# Editing a minibinder against an Aeropyrum CopG domain protein

The site on this ribbon-helix-helix CopG domain-containing protein from Aeropyrum poses a mixed chemical problem. Its helices present greasy leucines and methionines among arginines and a lysine, so a binder has to cover a nonpolar surface while accommodating the positive charges around it.

Target sequence: MAKRRFGVSIPEDLAQRLDEASRRLGVERSRLVEKAVEALLEDYRHLLTRHSCSGIIIVSCPPRGEAEIATAVEKFRDIVAARLHSHTTGRCIEAIIVEGDSMRIAMLHRQLESVGCGARYISMPLHP

Starting binder, 63 residues: SKKARKTLKKMKKLAKKMHKRAKAGKGFKDKDIDRLMKLADKFEAYDPNSEKPYSKIMVFLMQ

Folding the sequences together gives this model.
């Protein structure tokens, strides 16, 4: 496969962690970066191309964030397939399984962030 | 297409309004969500092969 060389600038402590991971896993830094970029791009697919997709939004809100999650889910009920709710010390955490228009999924993602929750979208595999 | 460009302008203006509200720590208004979805559907009808404006709008909203 053709490869393109490029450089990046990252914080020194992050670079040291990457070097340590490379050494301990026995995997070249370039391969680790390649895998990280692939994963990042897959998780952001809902922003790059409008399509039908599915995935999981992992939500972490401050205490009392349940109302904000509930409001967001109600606004986007059409794409919410399932919810798993958990309380942990100091945070409200929920996994929201979503399926549908990537634009709706992206807007749910942003809605949760806009009201103070941390949210991460994880794309589900399309093929085994 | 002239219709696609006009629709994209409306999407950008609405996205700026929505982004400003989200940055202020507020959620999106239901009518803005609905309007943006309708505009996106319209744009796709006018220019079904162009995905670049979609990503520009969505990446902007996520900032």
């Amino acid at each position: 496969m053709a490869k393109r060389r490029f450089g990046v600038s990252i914080p020194e402590d992050l670079a040291q962690r990457l070097d340590e991971a490379s050494r301990r896993l026995g995997v070249e830094r370039s391969r680790l970066v390649e895998k990280a970029v692939e994963a990042l791009l897959e998780d952001y697919r809902h922003l790059l191309t409008r399509h039908s997709c599915s995935g999981i939004i992992i939500v972490s809100c401050p205490p009392r964030g349940e109302a904000e999650i509930a409001t967001a889910v109600e606004k986007f009920r059409d794409i919410v397939a399932a919810r798993l709710h958990s309380h942990t010390t100091g945070r409200c955490i929920e996994a929201i399984i979503v399926e549908g228009d990537s634009m709706r999924i992206a807007m749910l993602h942003r809605q949760l962030e806009s009201v103070g929750c941390g949210a991460r979208y994880i794309s589900m595999p399309l093929h085994p | 297409s002239k219709k696609a460009r006009k629709t994209l302008k409306k999407m950008k203006k609405l996205a700026k309004k929505m982004h400003k509200r989200a940055k202020a720590g507020k959620g999106f208004k239901d009518k803005d969500i609905d309007r943006l979805m309708k505009l996106a559907d319209k744009f796709e009808a006018y220019d079904p092969n162009s995905e670049k404006p979609y990503s520009k709008i969505m990446v902007f909203l996520m900032q």

All structures and binding effects here were computed from a model's assessment of the interface, not measured.

At the start, the binder's loop residue F28 and its second and third helices made most of the contacts. Each mutant was compared with the parent, meaning the best design up to that point. Edited positions always belong to the binder.

## K23E

K23E was flagged as probably indistinguishable from the parent in affinity. In helix 1, the lysine had only grazed target R110. Glutamate formed a salt bridge with it, while binder E44 lost its packing on target R50. The new charge pair brought no evident net gain, and the edit was dropped.

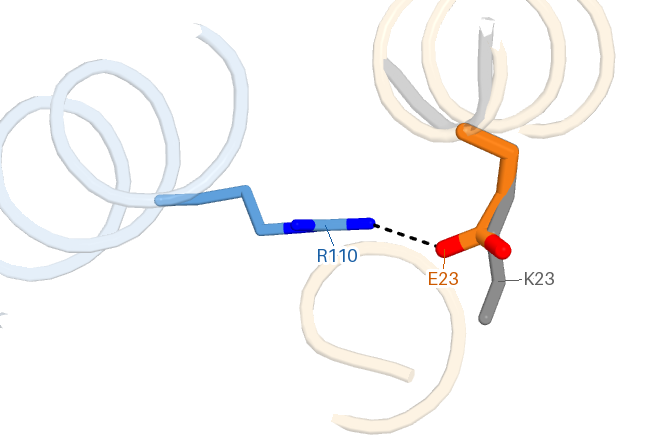
K23E beside target R110, with the old side chain gray, the new one orange and target residues blue. Throughout, dashed lines are the polar contacts of just the one model drawn; the text counts only contacts that most of the models share.

## I33V

For I33V, predicted affinity was similar to the parent's. Valine kept this helix 2 position's packing on target F76 and M107, suggesting that isoleucine's extra carbon was dispensable. The parent stayed.

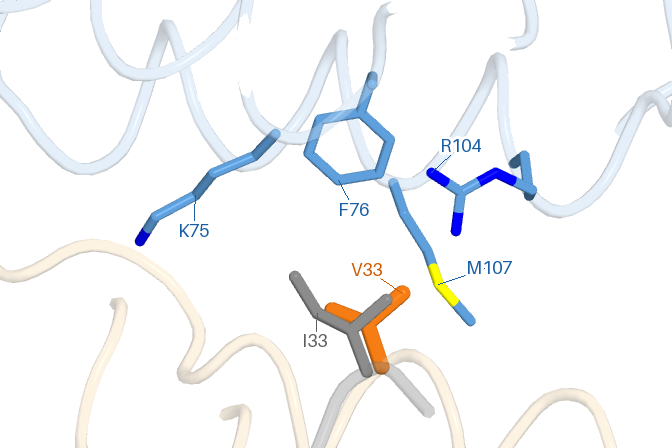
I33V with target K75, F76, R104 and M107.

## A22I and Y54I

With A22I and Y54I applied, modelled binding went down. In helix 1, I22 packed on target R110, Q111 and S114, where alanine had made little contact. In helix 3, Y54 had packed on target L47 through R50 and M103, and hydrogen-bonded to S102 and the H46 backbone. Isoleucine merely brushed M103. Losing the ring was a plausible cost, though neither edit was isolated.

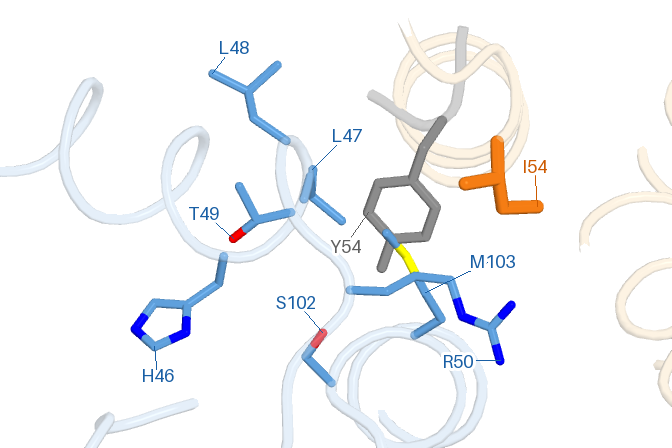
Y54I with target H46 through R50, S102 and M103.

## L61D

L61D was a probable impairment to binding. The helix 3 leucine had hydrogen-bonded through its backbone to target R110, which aspartate hardly reached. Neighboring binder M62 also lost its packing on target L47, H109 and R110. The charge may have unsettled the end of the helix.

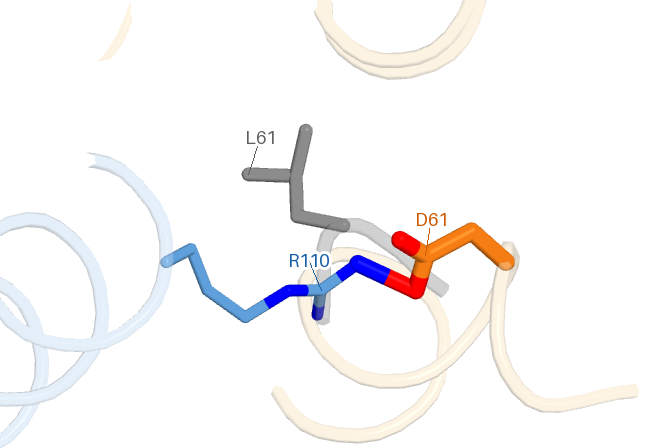
L61D near target R110, with the old binder overlaid on the new pose.

## D41M

D41M was flagged as probably far looser than the parent. The helix 2 aspartate had formed a salt bridge with target R50, and the mutant could not be placed reliably on the target. Methionine cannot pair with arginine's charge, which suggested that this bridge helped anchor the binder.

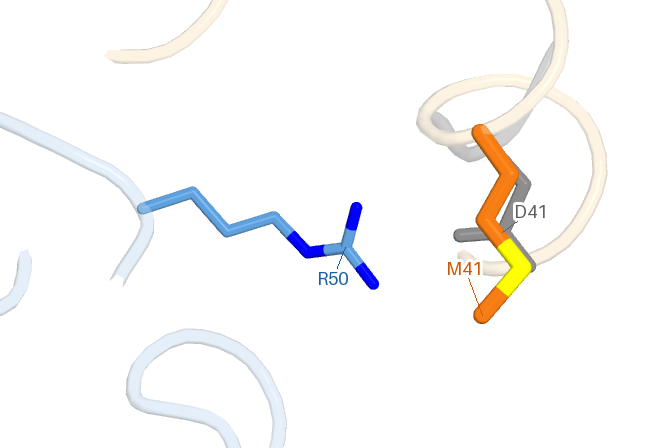
D41M with target R50.

## M37Y and E51R

Predicted affinity was much lower with M37Y and E51R. In the parent, M37 in helix 2 packed on target M103 and R104, and E51 in helix 3 on target T49. The mutant gave no dependable complex. Crowding by the ring or an added positive charge near target R50 could have been responsible.

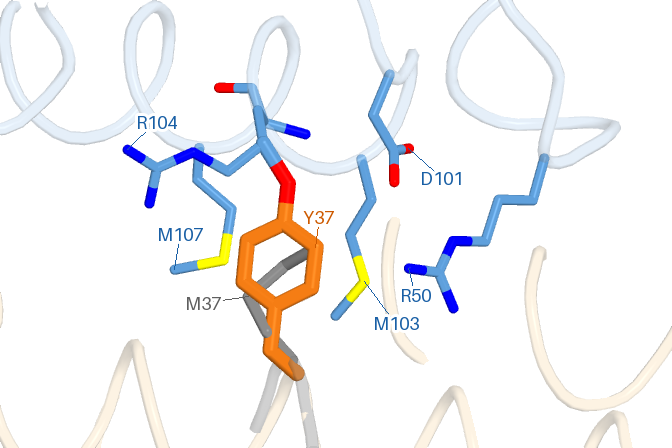
M37Y with target R50, D101, M103, R104 and M107.

## D41G and Y54L

Once D41G and Y54L were applied, computed binding fell sharply. The pair removed both the acid and the ring that met target R50, and no convincing binding mode remained. Glycine also tends to destabilize helices, but the costs could not be separated.

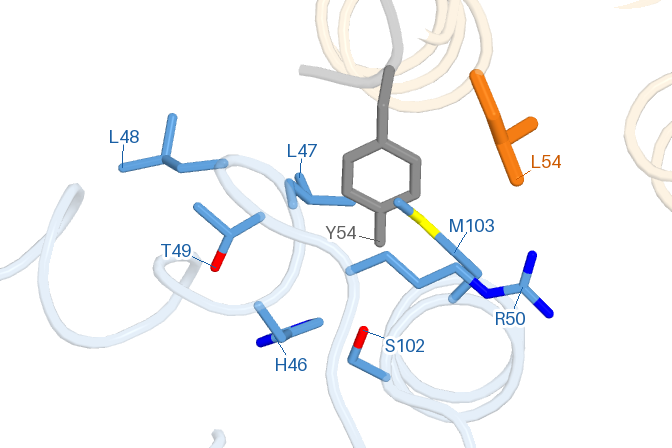
Y54L with target H46 through R50, S102 and M103.

## A22E

A22E was a probable severe impairment. Alanine had sat just within reach of target R110 and S114, and with glutamate the binder's placement became uncertain. An acid near arginine looks attractive, but this position may have lacked room for it.

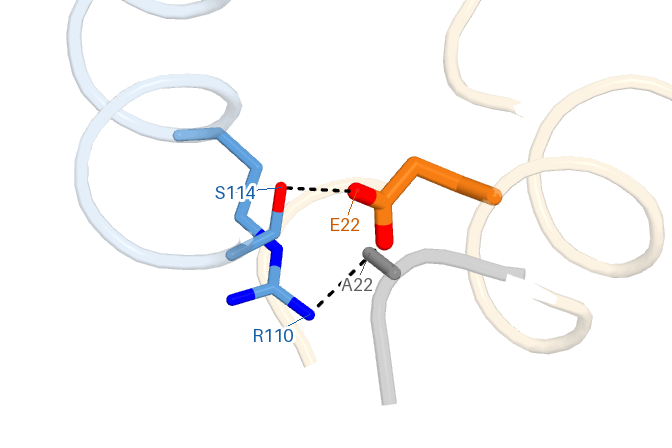
A22E with target R110 and S114.

## A22D

A22D was flagged as probably looser than the parent. This shorter acid did form a salt bridge with target R110, but binder F28 lost its packing and backbone hydrogen bond to target Q111. The extra bulk apparently disturbed the neighboring loop by more than the bridge repaid.

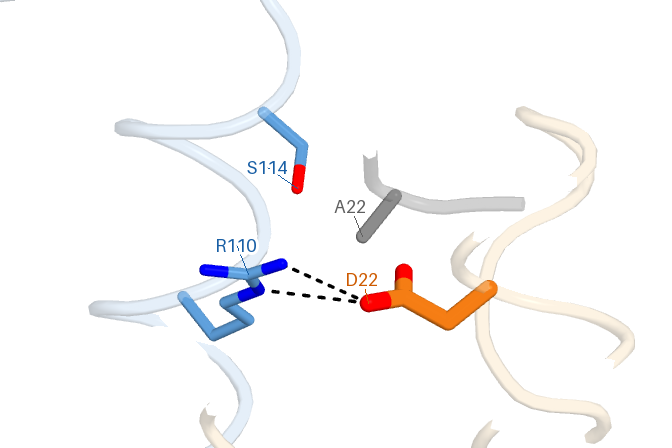
A22D with target R110 and S114.

## Y54F

Y54F left predicted affinity about level with the parent's. Phenylalanine gave up the hydrogen bonds to target H46 and S102 but kept the packing on L47 through R50 and M103. The ring therefore seemed to matter more than the hydroxyl. Tyrosine was retained.

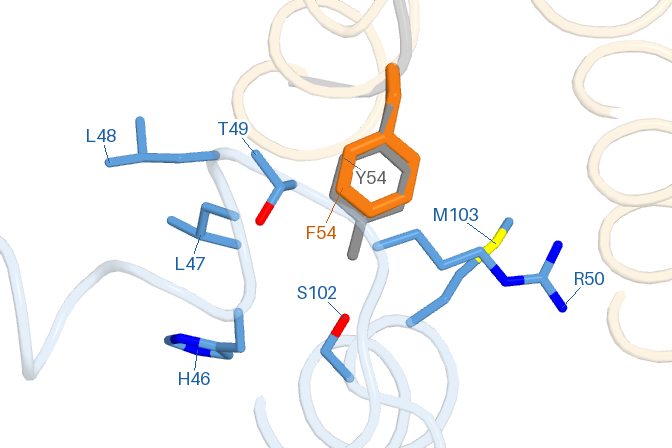
Y54F with target H46 through R50, S102 and M103.

## A40Q and E44R

With A40Q and E44R in helix 2, modelled binding declined. Q40 kept alanine's packing on target M103 and added a hydrogen bond to target D101. R44 exchanged glutamate's salt bridge with target R50 for one with D101. Binder Y54 also turned to D101, losing its contacts with target H46, L47 and S102. The new polar network apparently did not make up for the old arrangement.

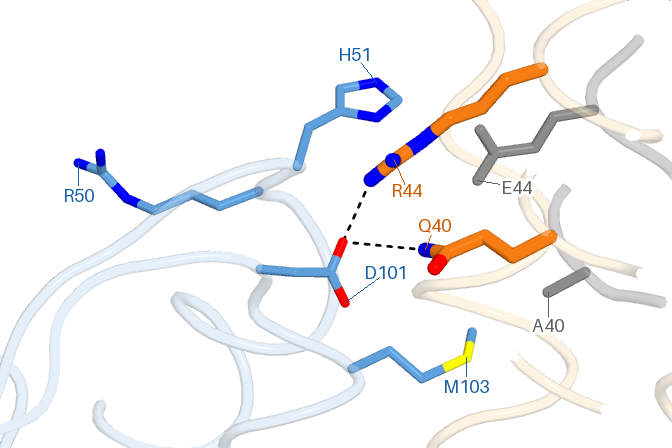
A40Q and E44R with target R50, H51, D101 and M103.

## S55A and L61V

S55A with L61V was a probable setback. Both sat in helix 3. A55 packed on target L48 as serine had, and V61 kept the backbone hydrogen bond to target R110 while adding packing there. The contacts did not explain the decline, although valine generally suits helices less well than leucine.

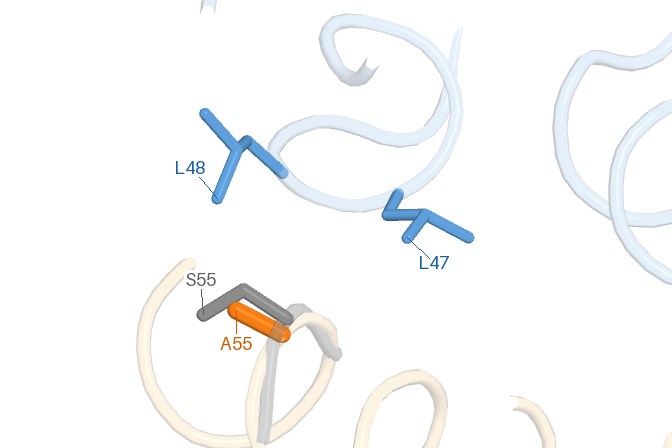
S55A with target L47 and L48.

## M37T

M37T was flagged as probably tighter than the parent. Methionine had packed on target M103 and R104. Threonine let go of M103, kept the R104 packing and added a hydrogen bond to that arginine. Binder D34 also gained a salt bridge with R104, while binder L36 lost target M107. A small polar side chain seemingly let R104 engage two partners. This mutant became the parent.

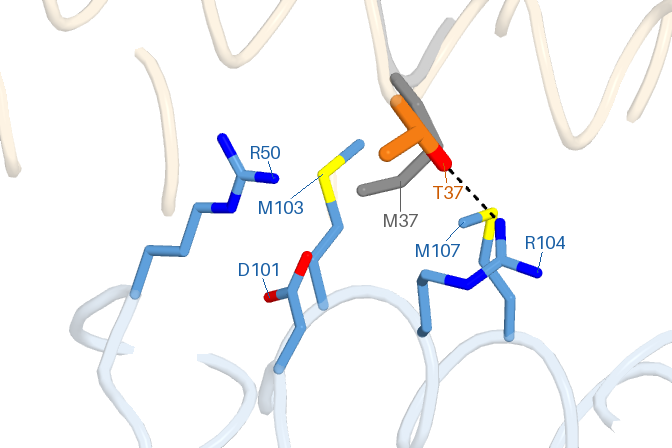
M37T with target R50, D101, M103, R104 and M107.

## Q63W

Predicted affinity for Q63W was lower than for the new parent. The terminal glutamine had only skimmed target R110, whereas tryptophan packed on target Y44 and L47. However, binder D34 lost its bridge to target R104, and binder M62 lost target H109. Seating the large ring may have shifted the binder.

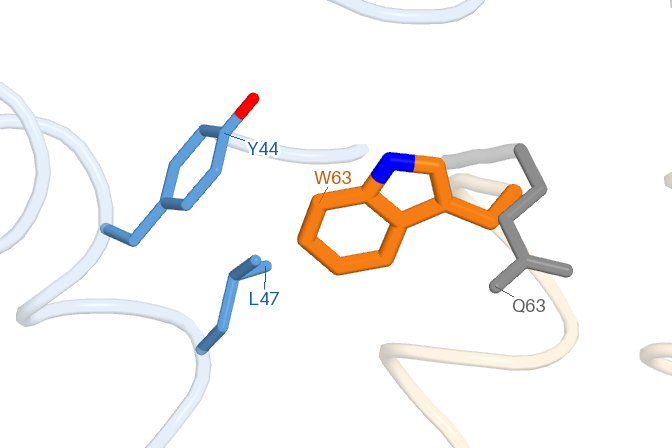
Q63W with target Y44 and L47.

## D30G

When D30G was applied, computed binding stayed flat. The helix 2 aspartate had packed on target K75 and formed a salt bridge with it, and glycine scarcely touched it. That bridge appeared expendable, but the parent was kept.

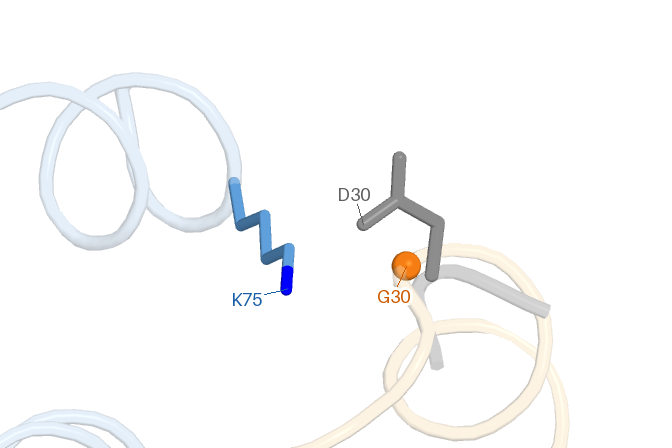
D30G with target K75.

## I33W

I33W was a probable loss of affinity. Tryptophan kept the packing on target F76 and M107, left K75, and reached R110 and Q111. Binder F28 meanwhile lost target M107 and its backbone hydrogen bonds to K75 and Q111. The ring seemed to compete with F28 for space, a problem the smaller valine had not shown.

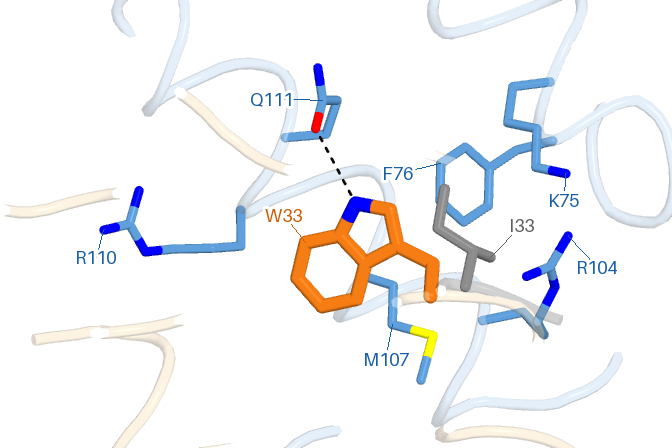
I33W with target K75, F76, R104, M107, R110 and Q111.

## A22Q and K23I

A22Q with K23I was flagged as probably much looser than the parent. Both original helix 1 residues had lain lightly against target R110, and the mutant had no trustworthy bound structure. This fitted a shortage of room at position 22, although K23I may have contributed.

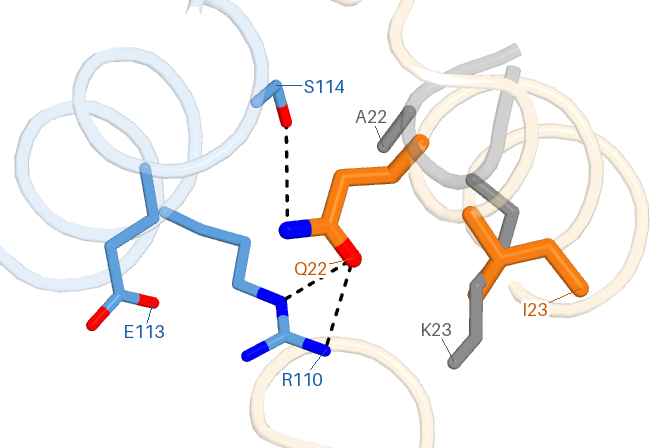
A22Q and K23I with target R110, E113 and S114.

## D30T and S55A

With D30T and S55A, predicted affinity was higher than the parent's. T30 gave up the salt bridge to target K75, A55 still packed on target L48, and binder L61 gained packing on target M107. Alanine favors helices and suits a leucine neighbor, but S55A had also appeared in a weaker-ranked pair, so neither edit could take the credit alone. Both were carried forward.

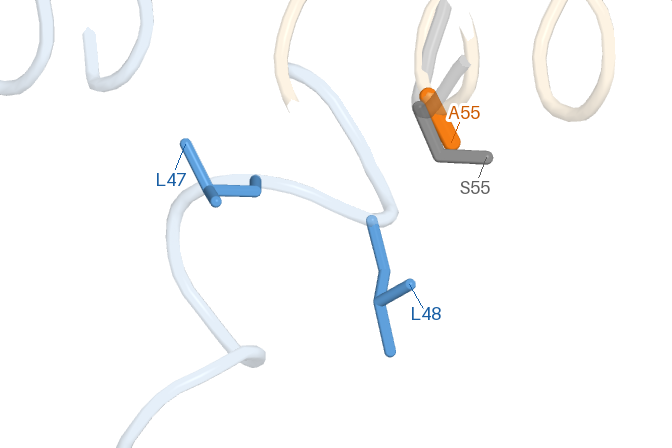
S55A with target L47 and L48.

## D41E and V59M

After D41E and V59M were applied, modelled binding dropped steeply. E41 preserved the salt bridge with target R50 and added packing. In helix 3, M59 reached target Y44, where valine had just grazed target L47. Binder L61 lost target M107, and the backbone hydrogen bond to target S114 moved from binder G27 to K26. These modest changes did not explain so large a fall, and the pair was dropped.

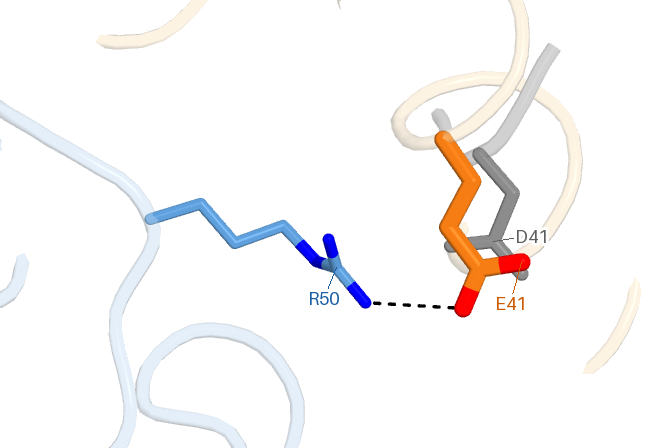
D41E with target R50.

## The final design and what the target wants

The best design carried D30T, M37T and S55A. It was predicted to bind far better than the start, with a confidently modelled interface.

Final sequence: SKKARKTLKKMKKLAKKMHKRAKAGKGFKTKDIDRLTKLADKFEAYDPNSEKPYAKIMVFLMQ

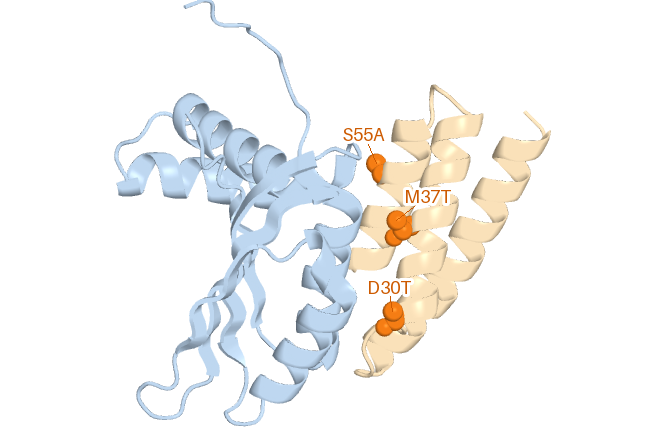
The final complex, with the target pale blue, the binder pale orange and the side chains that differ from the start as orange spheres.

The predictions favored nonpolar cover for the target's L47, L48, M103 and M107. On the binder, that meant an aromatic ring at 54, a modest branched side chain at 33, and retention of F28, M58, L61 and M62. Around the target's arginines, they favored binder D41 and E44 facing R50, and a small polar T37 alongside D34 facing R104. An acid at binder position 30 appeared unnecessary.

They disfavored replacing binder A22 with anything larger that was tried, tryptophan at 33 or 63, aspartate at 61, and removing the charge at 41. Added contacts often accompanied weaker predicted binding when they displaced existing ones, so an edit was best judged across the whole interface.